Student: What is the target?

Tutor: An ABM domain-containing protein from Reichenbachiella. The site combines a helical surface with neighbouring strands and a loop, presenting both aromatic and charged side chains.

Student: Here is the target sequence: MYRVIWRYRVESERIKDFLKVYDSKGDWVQLFSKSPDYVKTELFCETETNQMFITIDYWTSKEAYQEFYKKHKKEVDLIDALGDNMTSLEERVAELMT

And the starting nanobody, numbered sequentially along its chain: QVQLQESGGGLVQAGGSLRLSCAASGSTFRIKEMGWYRQAPGKEREFVAGIARFGITDYADSVKGRFTISRDNDTVYLQMNSLKPEDTAVYYCAASLIMSWGNEDLVDYWGQGTQVTVSS

Computed backbone of the complex, before any changes:
């Protein structure tokens, strides 16, 4: 199981828009669900602030994750651009293998 | 803006190894991809390797399995193993504000280049 953990700071007035794109029914999950190697995404709000969010993306392998992004470049770029307008911080916290 | 400073080039015998580094400074928050291109005399500049903010890595077929790109904060590295004379070129660090996916036309910032010479 390959996991990618992301952390975001979201502009307070854009949180609703962020959730529409990044939550378990959002644009990223709809795109990733085209792959049989995509498992799920979990979205969390950090307990210390209402503006900090964490996602955990689950894939069967790192190779599948890498190949999916390369195969779907245009859609990835479009959805990524939506997030650029909503966040003041976006960082890849970790990648994990189990 | 963004400044790119390469280091680690030099002369090496075939079969040897080099590690290139590229430090990005300035307004680096918006960089979505960093990577390496190379240009041999009389040839067009070609993509070597890229690493995206998403952690996606990509390599030219001619270097796959021999070269490894990695990133630590605003510094990108290219570990070059099993070097061949055909790897001789000027190596350029590249940074893009959008995903370039190996498309040179989408690169926003270039380094000055560092010479890699592989002798037989």
């Amino acid at each position: 199981m390959y996991r990618v953990i992301w952390r975001y700071r979201v502009e307070s007035e854009r949180i609703k828009d962020f959730l529409k794109v990044y939550d378990s029914k959002g644009d990223w999950v709809q795109l990733f669900s085209k792959s049989p190697d995509y498992v799920k995404t979990e979205l969390f709000c950090e307990t210390e602030t209402n503006q900090m969010f964490i996602t955990i993306d689950y894939w069967t392998s790192k190779e599948a994750y890498q190949e999916f992004y390369k195969k779907h470049k245009k859609e990835v770029d479009l959805i990524d651009a939506l997030g650029d307008n909503m966040t003041s911080l976006e960082e890849r916290v970790a990648e994990l293998m189990t | 803006q963004v400044q790119l400073q390469e280091s680690g080039g030099g002369l090496v015998q075939a079969g040897g190894s080099l590690r290139l580094s590229c430090a990005a400074s300035g307004s680096t928050f918006r960089i979505k991809e960093m990577g390496w291109y190379r240009q041999a005399p009389g040839k067009e500049r070609e993509f070597v390797a890229g690493i995206a903010r998403f952690g996606i890595t990509d390599y030219a077929d001619s270097v796959k399995g021999r070269f490894t790109i990695s990133r630590d904060n605003d510094t990108v590295y290219l570990q070059m193993n099993s070097l061949k004379p055909e790897d001789t070129a000027v190596y350029y660090c590249a940074a893009s504000l959008i995903m370039s996916w190996g498309n040179e036309d989408l690169v926003d910032y270039w380094g000055q280049g560092t010479q890699v010479t592989v002798s037989s």

How does it sit?

Tutor: Its CDR2 loop lies against the helices and reaches the strands, flanked by CDR1 and CDR3. Every structure and outcome here, whether up, down or level, is a computed estimate rather than a measurement. Each trial makes a replacement in the nanobody and is compared with the working design, the best so far.

Student: Does Ile56Val, in CDR2, improve binding?

Tutor: Yes, an improvement is predicted, so it enters the working design. Valine keeps isoleucine's contacts with target Gln66, Tyr69 and Lys70 but leaves Tyr65, while binder Phe54 gains a backbone hydrogen bond to target Arg92. The smaller side chain may let the loop settle better.

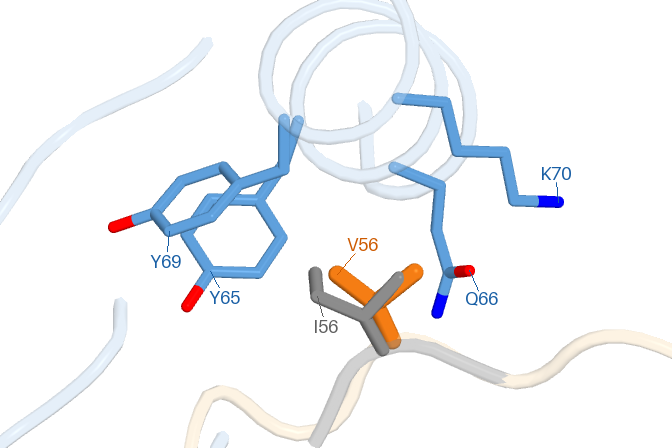
Ile56Val beside target Tyr65, Gln66, Tyr69 and Lys70, with the old side chain gray, the new one orange and target residues blue. Only one of the repeated predictions is pictured each time, with dashes for its possible hydrogen bonds; some don't hold up in repeat predictions, and the text doesn't count them.

Student: Would Arg30Gly, in CDR1, bind less well?

Tutor: Yes, less well in the prediction, with no reliable placement of the nanobody. The arginine only grazes target Asp84, but its positive charge may be useful near that acid.

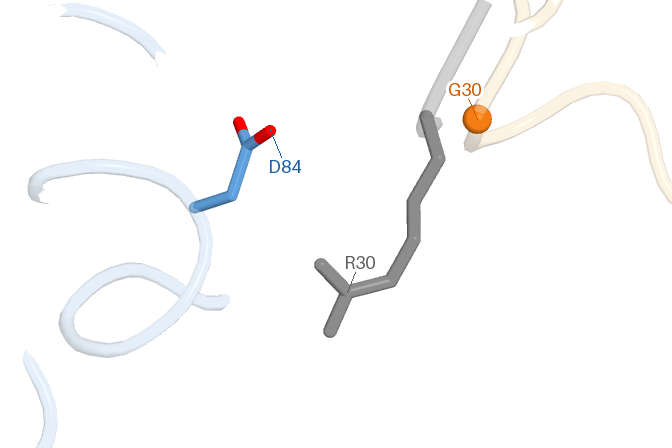
Arg30Gly near target Asp84.

Student: Is Arg53Ser, in CDR2, worth synthesizing for tighter binding?

Tutor: No, it is predicted to bind far worse, and its pose is uncertain. Arg53 only brushes target Trp6, Glu90 and Arg92 here, though it forms salt bridges with target Asp80 and Glu90 in the starting design. Serine presumably lacks the reach and charge for those acids.

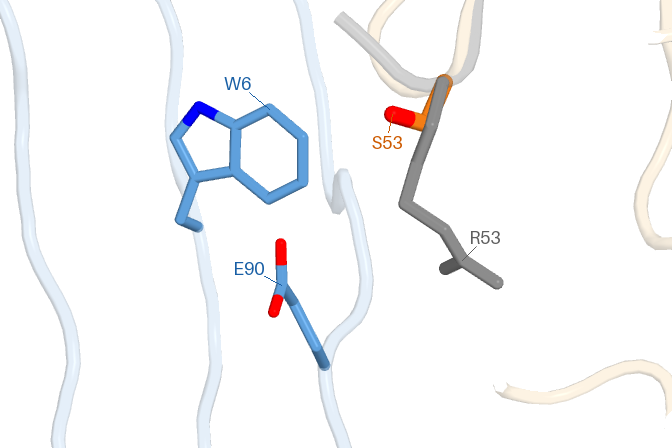
Arg53Ser laid onto the earlier design's pose, near target Trp6 and Glu90.

Student: Would Phe54Leu, next along the loop, disrupt binding?

Tutor: Yes, predicted binding weakens, and no dependable pose emerges. The phenylalanine nestles among target Trp6, Tyr69, Val76 and Asp80, with backbone hydrogen bonds to Tyr65 and Arg92. Leucine is hydrophobic too, but probably fills this pocket less well than a flat ring.

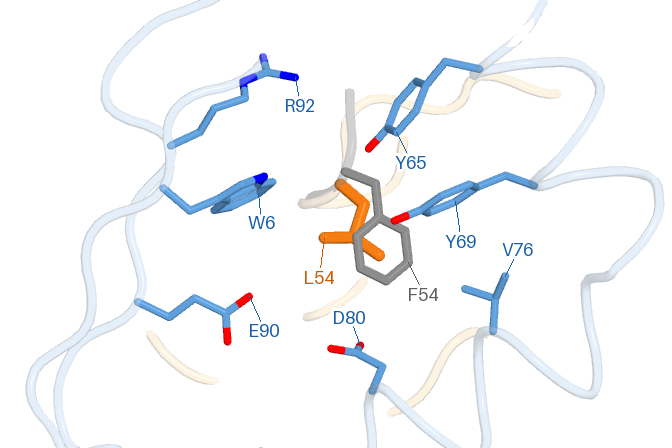
Phe54Leu among target Trp6, Tyr65, Tyr69, Val76, Asp80, Glu90 and Arg92.

Student: Gain, loss or no change from Arg30Tyr?

Tutor: A large predicted loss, without a trustworthy pose. Like glycine, tyrosine removes the charge near target Asp84, though so light a contact does not explain the size of the drop.

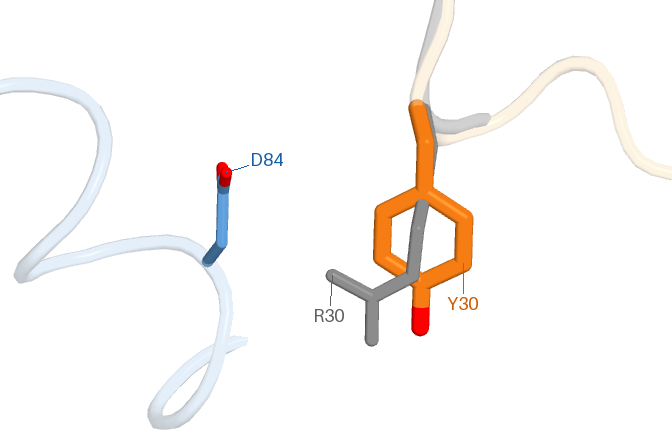
Arg30Tyr laid onto the earlier design's pose, near target Asp84.

Student: Is Phe29Leu, in CDR1, an improvement?

Tutor: No, predicted binding is neither better nor worse. Phenylalanine rests against target Ser88 and Leu89, whereas leucine just skims Thr87 and Ser88. That packing seems to contribute little, and Phe29 stays.

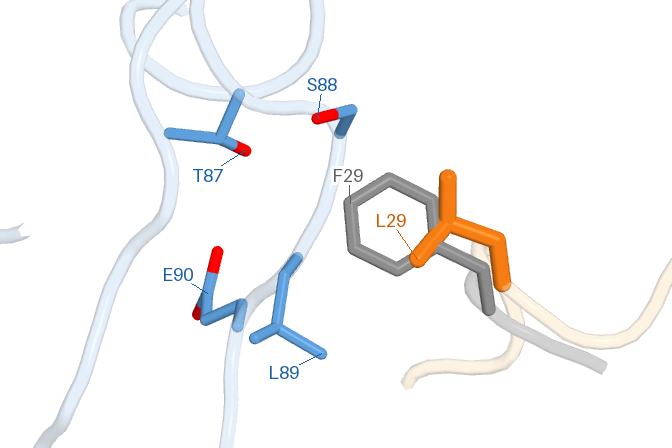
Phe29Leu beside target Thr87, Ser88, Leu89 and Glu90.

Student: Would Phe54Gly bind less well than the working design?

Tutor: Yes, far less well by prediction, and the nanobody cannot be placed with confidence. Glycine offers nothing to the pocket around target Trp6, Tyr69 and Val76, and may also loosen the loop.

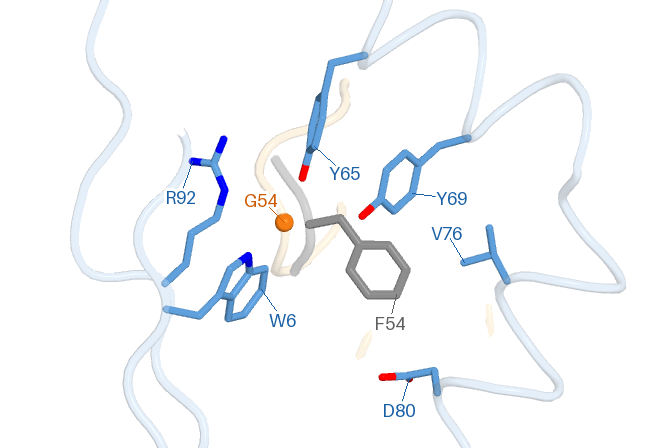
Phe54Gly laid onto the earlier design's pose, among target Trp6, Tyr65, Tyr69, Val76, Asp80 and Arg92.

Student: Is Leu106Gly, in CDR3, worth making?

Tutor: Likely so: it is predicted to bind better and is carried forward. Neither residue makes lasting contact with the target, so the contacts do not explain the gain.

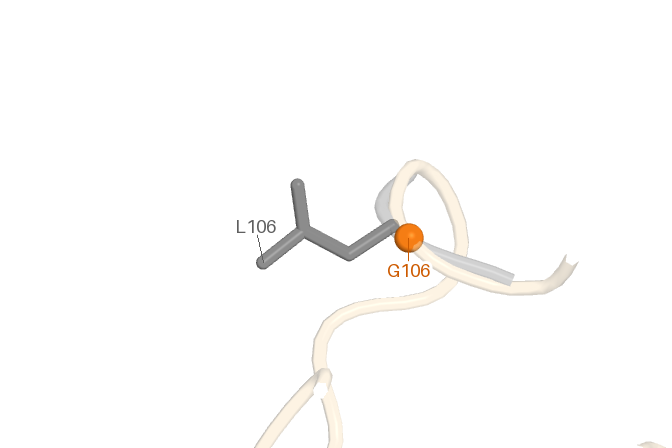
Leu106Gly, with no target residue close enough to be drawn.

Student: Would Phe54Tyr disrupt binding?

Tutor: Yes, severely in the prediction, leaving the pose unresolved. Tyrosine adds only a hydroxyl to the ring lying against target Trp6, Tyr69 and Val76. Perhaps that polar tip finds neither room nor a hydrogen-bond partner.

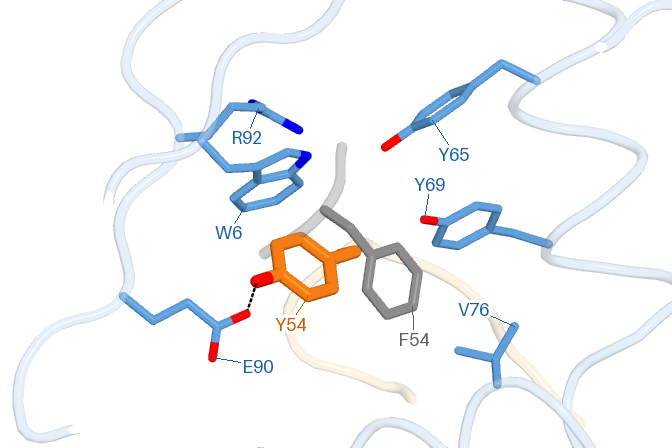
Phe54Tyr among target Trp6, Tyr65, Tyr69, Val76, Glu90 and Arg92.

Student: Gain, loss or no change from Val56Tyr?

Tutor: A large computed loss, with no reliable pose. Valine fits against target Gln66, Tyr69 and Lys70. Since even isoleucine does less well, a ring is probably too bulky there.

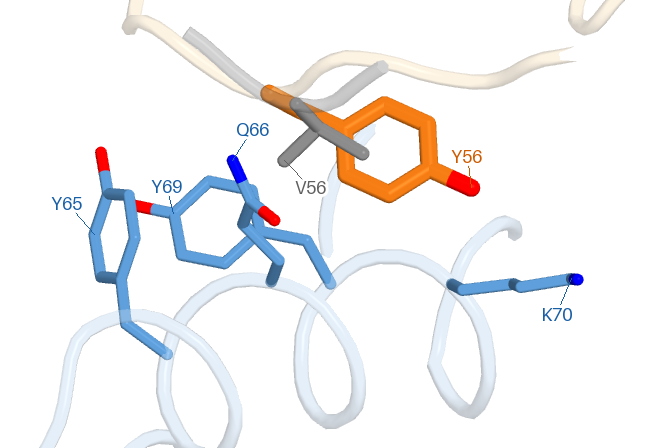
Val56Tyr beside target Tyr65, Gln66, Tyr69 and Lys70.

Student: Does Asp58Phe, in CDR2, improve binding?

Tutor: Yes, it is a predicted improvement, and it joins the working design. Aspartate lies against target Lys70, whereas phenylalanine hardly reaches it, and binder Trp101 also loses its contact with that lysine. These contacts leave the gain unexplained, but an acid appears unnecessary here.

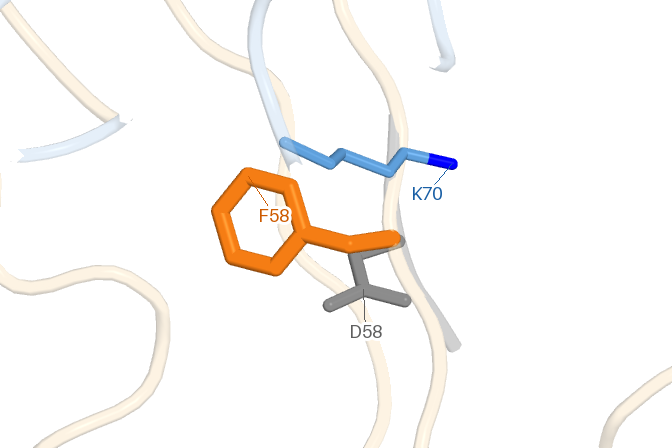
Asp58Phe beside target Lys70.

Student: Would Arg53Lys bind less well?

Tutor: No, it is expected to bind better, and it is kept. In this working design arginine forms salt bridges with target Asp80 and Glu90. Lysine preserves them with less packing against Glu90, while binder Phe54 gains contact with target Trp28 and Asp80. A slimmer cation may let the neighbouring ring seat more fully.

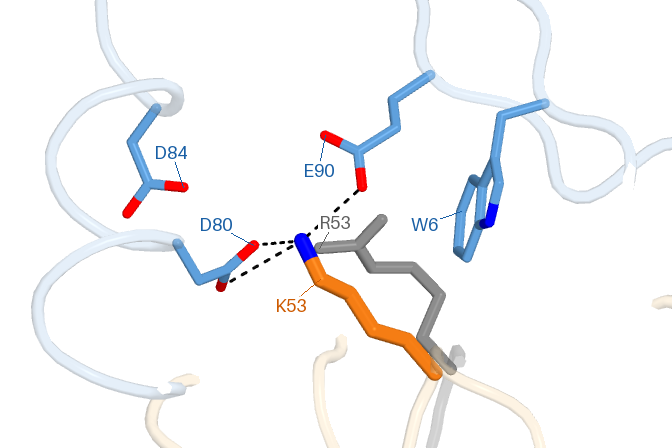
Arg53Lys near target Trp6, Asp80, Asp84 and Glu90.

Student: With those replacements in place, is Phe54Leu worth synthesizing?

Tutor: No, its predicted binding is far worse. Leucine still meets target Trp6, Tyr69 and Asp80, but loses Trp28, Val76 and the backbone hydrogen bond to Arg92, suggesting an underfilled pocket. Binder Arg30 gains a hydrogen bond to the backbone of target Asp84, while binder Arg71 comes close to the like charge of target Arg92.

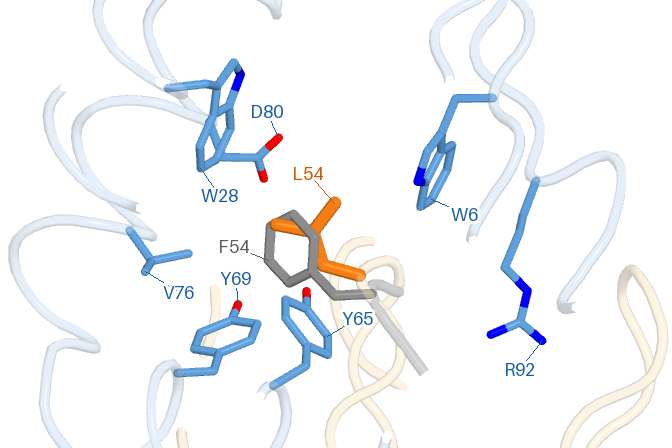
Phe54Leu among target Trp6, Trp28, Tyr65, Tyr69, Val76, Asp80 and Arg92.

Student: Would Phe54Trp disrupt binding?

Tutor: No, it enhances predicted binding and enters the working design. Tryptophan keeps all of phenylalanine's contacts, and binder Arg30 gains hydrogen bonds to the backbone of target Asp84 and Thr87. The broader ring probably fills the pocket better, without tyrosine's projecting hydroxyl.

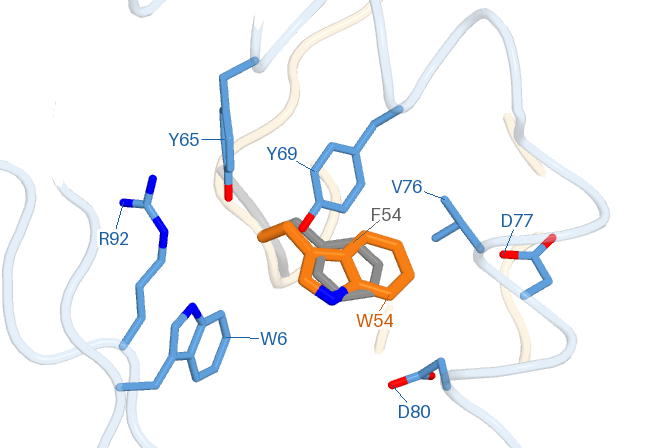
Phe54Trp among target Trp6, Tyr65, Tyr69, Val76, Asp77, Asp80 and Arg92.

Student: Gain, loss or no change from Gly55Ile, in CDR2?

Tutor: A predicted loss. Isoleucine keeps glycine's backbone hydrogen bond to target Gln66 and adds contact with Glu95. However, binder Arg30 loses its hydrogen bonds to target Asp84 and Thr87, and binder Trp54 loses its bond to target Arg92. The branched side chain may push the loop out of position.

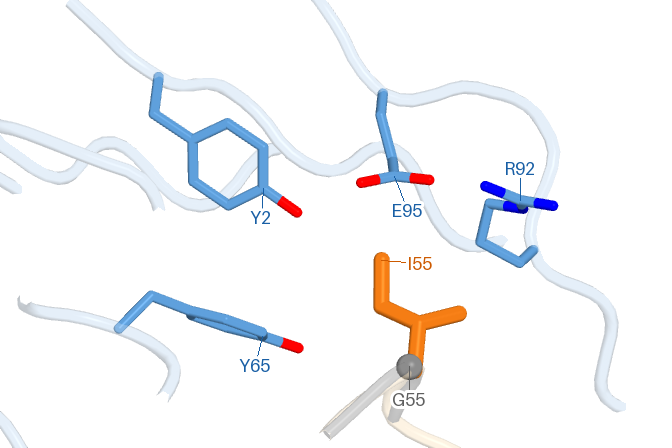
Gly55Ile near target Tyr2, Tyr65, Arg92 and Glu95.

Student: Does Phe29Tyr represent an improvement?

Tutor: No, modelled binding is about the same, so Phe29 remains. Tyrosine gives up the contact with target Ser88, and binder Arg30 loses its hydrogen bond to target Asp84. As with leucine, the position seems tolerant.

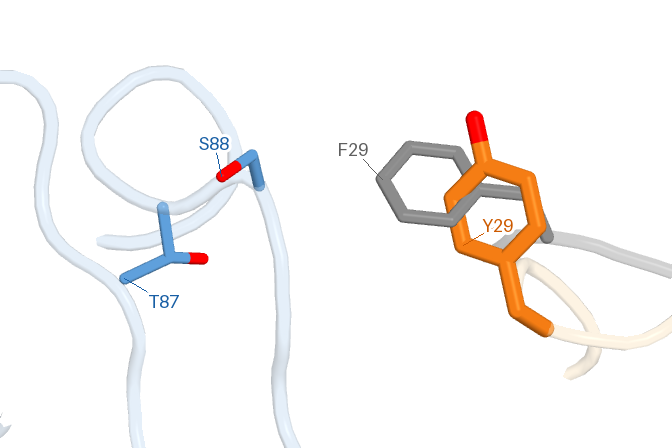
Phe29Tyr near target Thr87 and Ser88.

Student: Would Val56Glu bind less well?

Tutor: Yes, far less well in the prediction, with no convincing pose. Target Lys70 might seem an inviting partner for glutamate, but valine also lies against Gln66 and Tyr69. That snug spot probably suits a compact nonpolar group better than a longer, charged one.

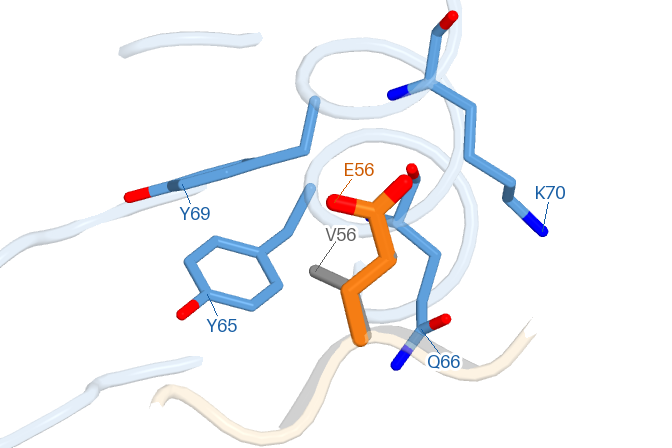
Val56Glu laid onto the earlier design's pose, beside target Tyr65, Gln66, Tyr69 and Lys70.

Student: Is Trp101Asn, in CDR3, worth synthesizing?

Tutor: No, it is expected to bind far worse. Tryptophan lies against target Tyr69 and Lys73 and hydrogen-bonds to Asp77, whereas asparagine retains only Lys73. Binder Phe58 gains packing against target Lys70, which apparently cannot make up for the missing indole.

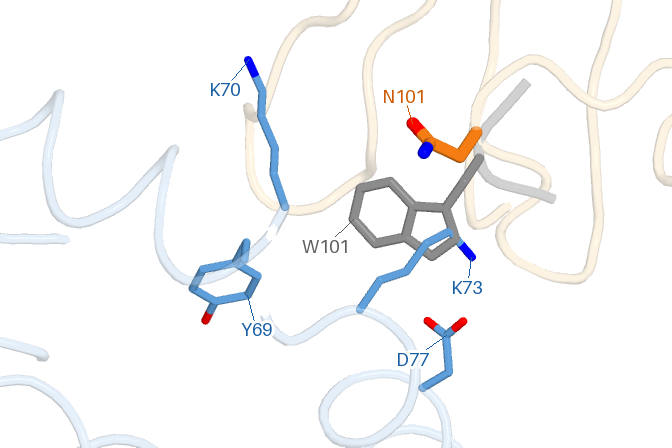
Trp101Asn beside target Tyr69, Lys70, Lys73 and Asp77.

Student: Which design is best overall?

Tutor: The one carrying Arg53Lys + Phe54Trp + Ile56Val + Asp58Phe + Leu106Gly. It is predicted to bind far better than the start, with a confidently modelled interface.

Its sequence is: QVQLQESGGGLVQAGGSLRLSCAASGSTFRIKEMGWYRQAPGKEREFVAGIAKWGVTFYADSVKGRFTISRDNDTVYLQMNSLKPEDTAVYYCAASLIMSWGNEDGVDYWGQGTQVTVSS

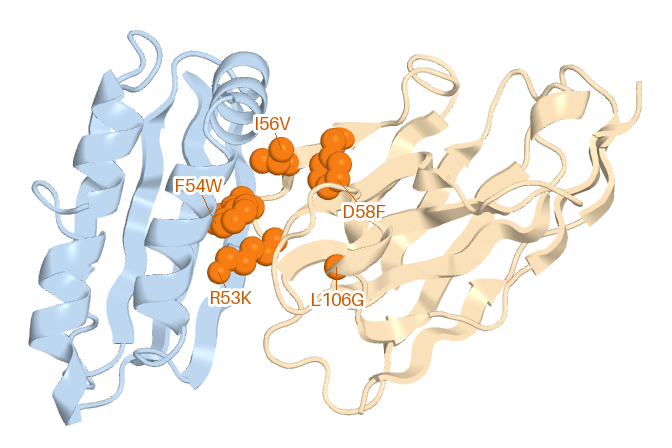
The whole final complex, with the target pale blue, the binder pale orange and side chains that differ from the start as orange spheres.

Student: What does this target want from a binder?

Tutor: The predictions favor a large aromatic at binder position 54, ideally tryptophan, among target Trp6, Trp28, Tyr69, Val76 and Asp80. Around it they favor lysine at 53 for target Asp80 and Glu90, glycine at 55, and compact valine at 56.

On the flanks, they favor keeping binder Trp101 against target Tyr69, Lys73 and Asp77, and binder Arg30 near target Asp84. Binder Lys32 forms salt bridges with target Asp80 and Asp84, and binder Thr57 makes backbone hydrogen bonds to target Gln66 and Lys70, though neither is varied. Phe58 and Gly106 in the binder help for unclear reasons, and position 29 accepts leucine or tyrosine.

The predictions argue against losing the positive charge at binder positions 30 or 53, shrinking or hydroxylating the ring at 54, adding bulk at 55, placing a large or acidic residue at 56, or trading the tryptophan at 101 for a small polar side chain.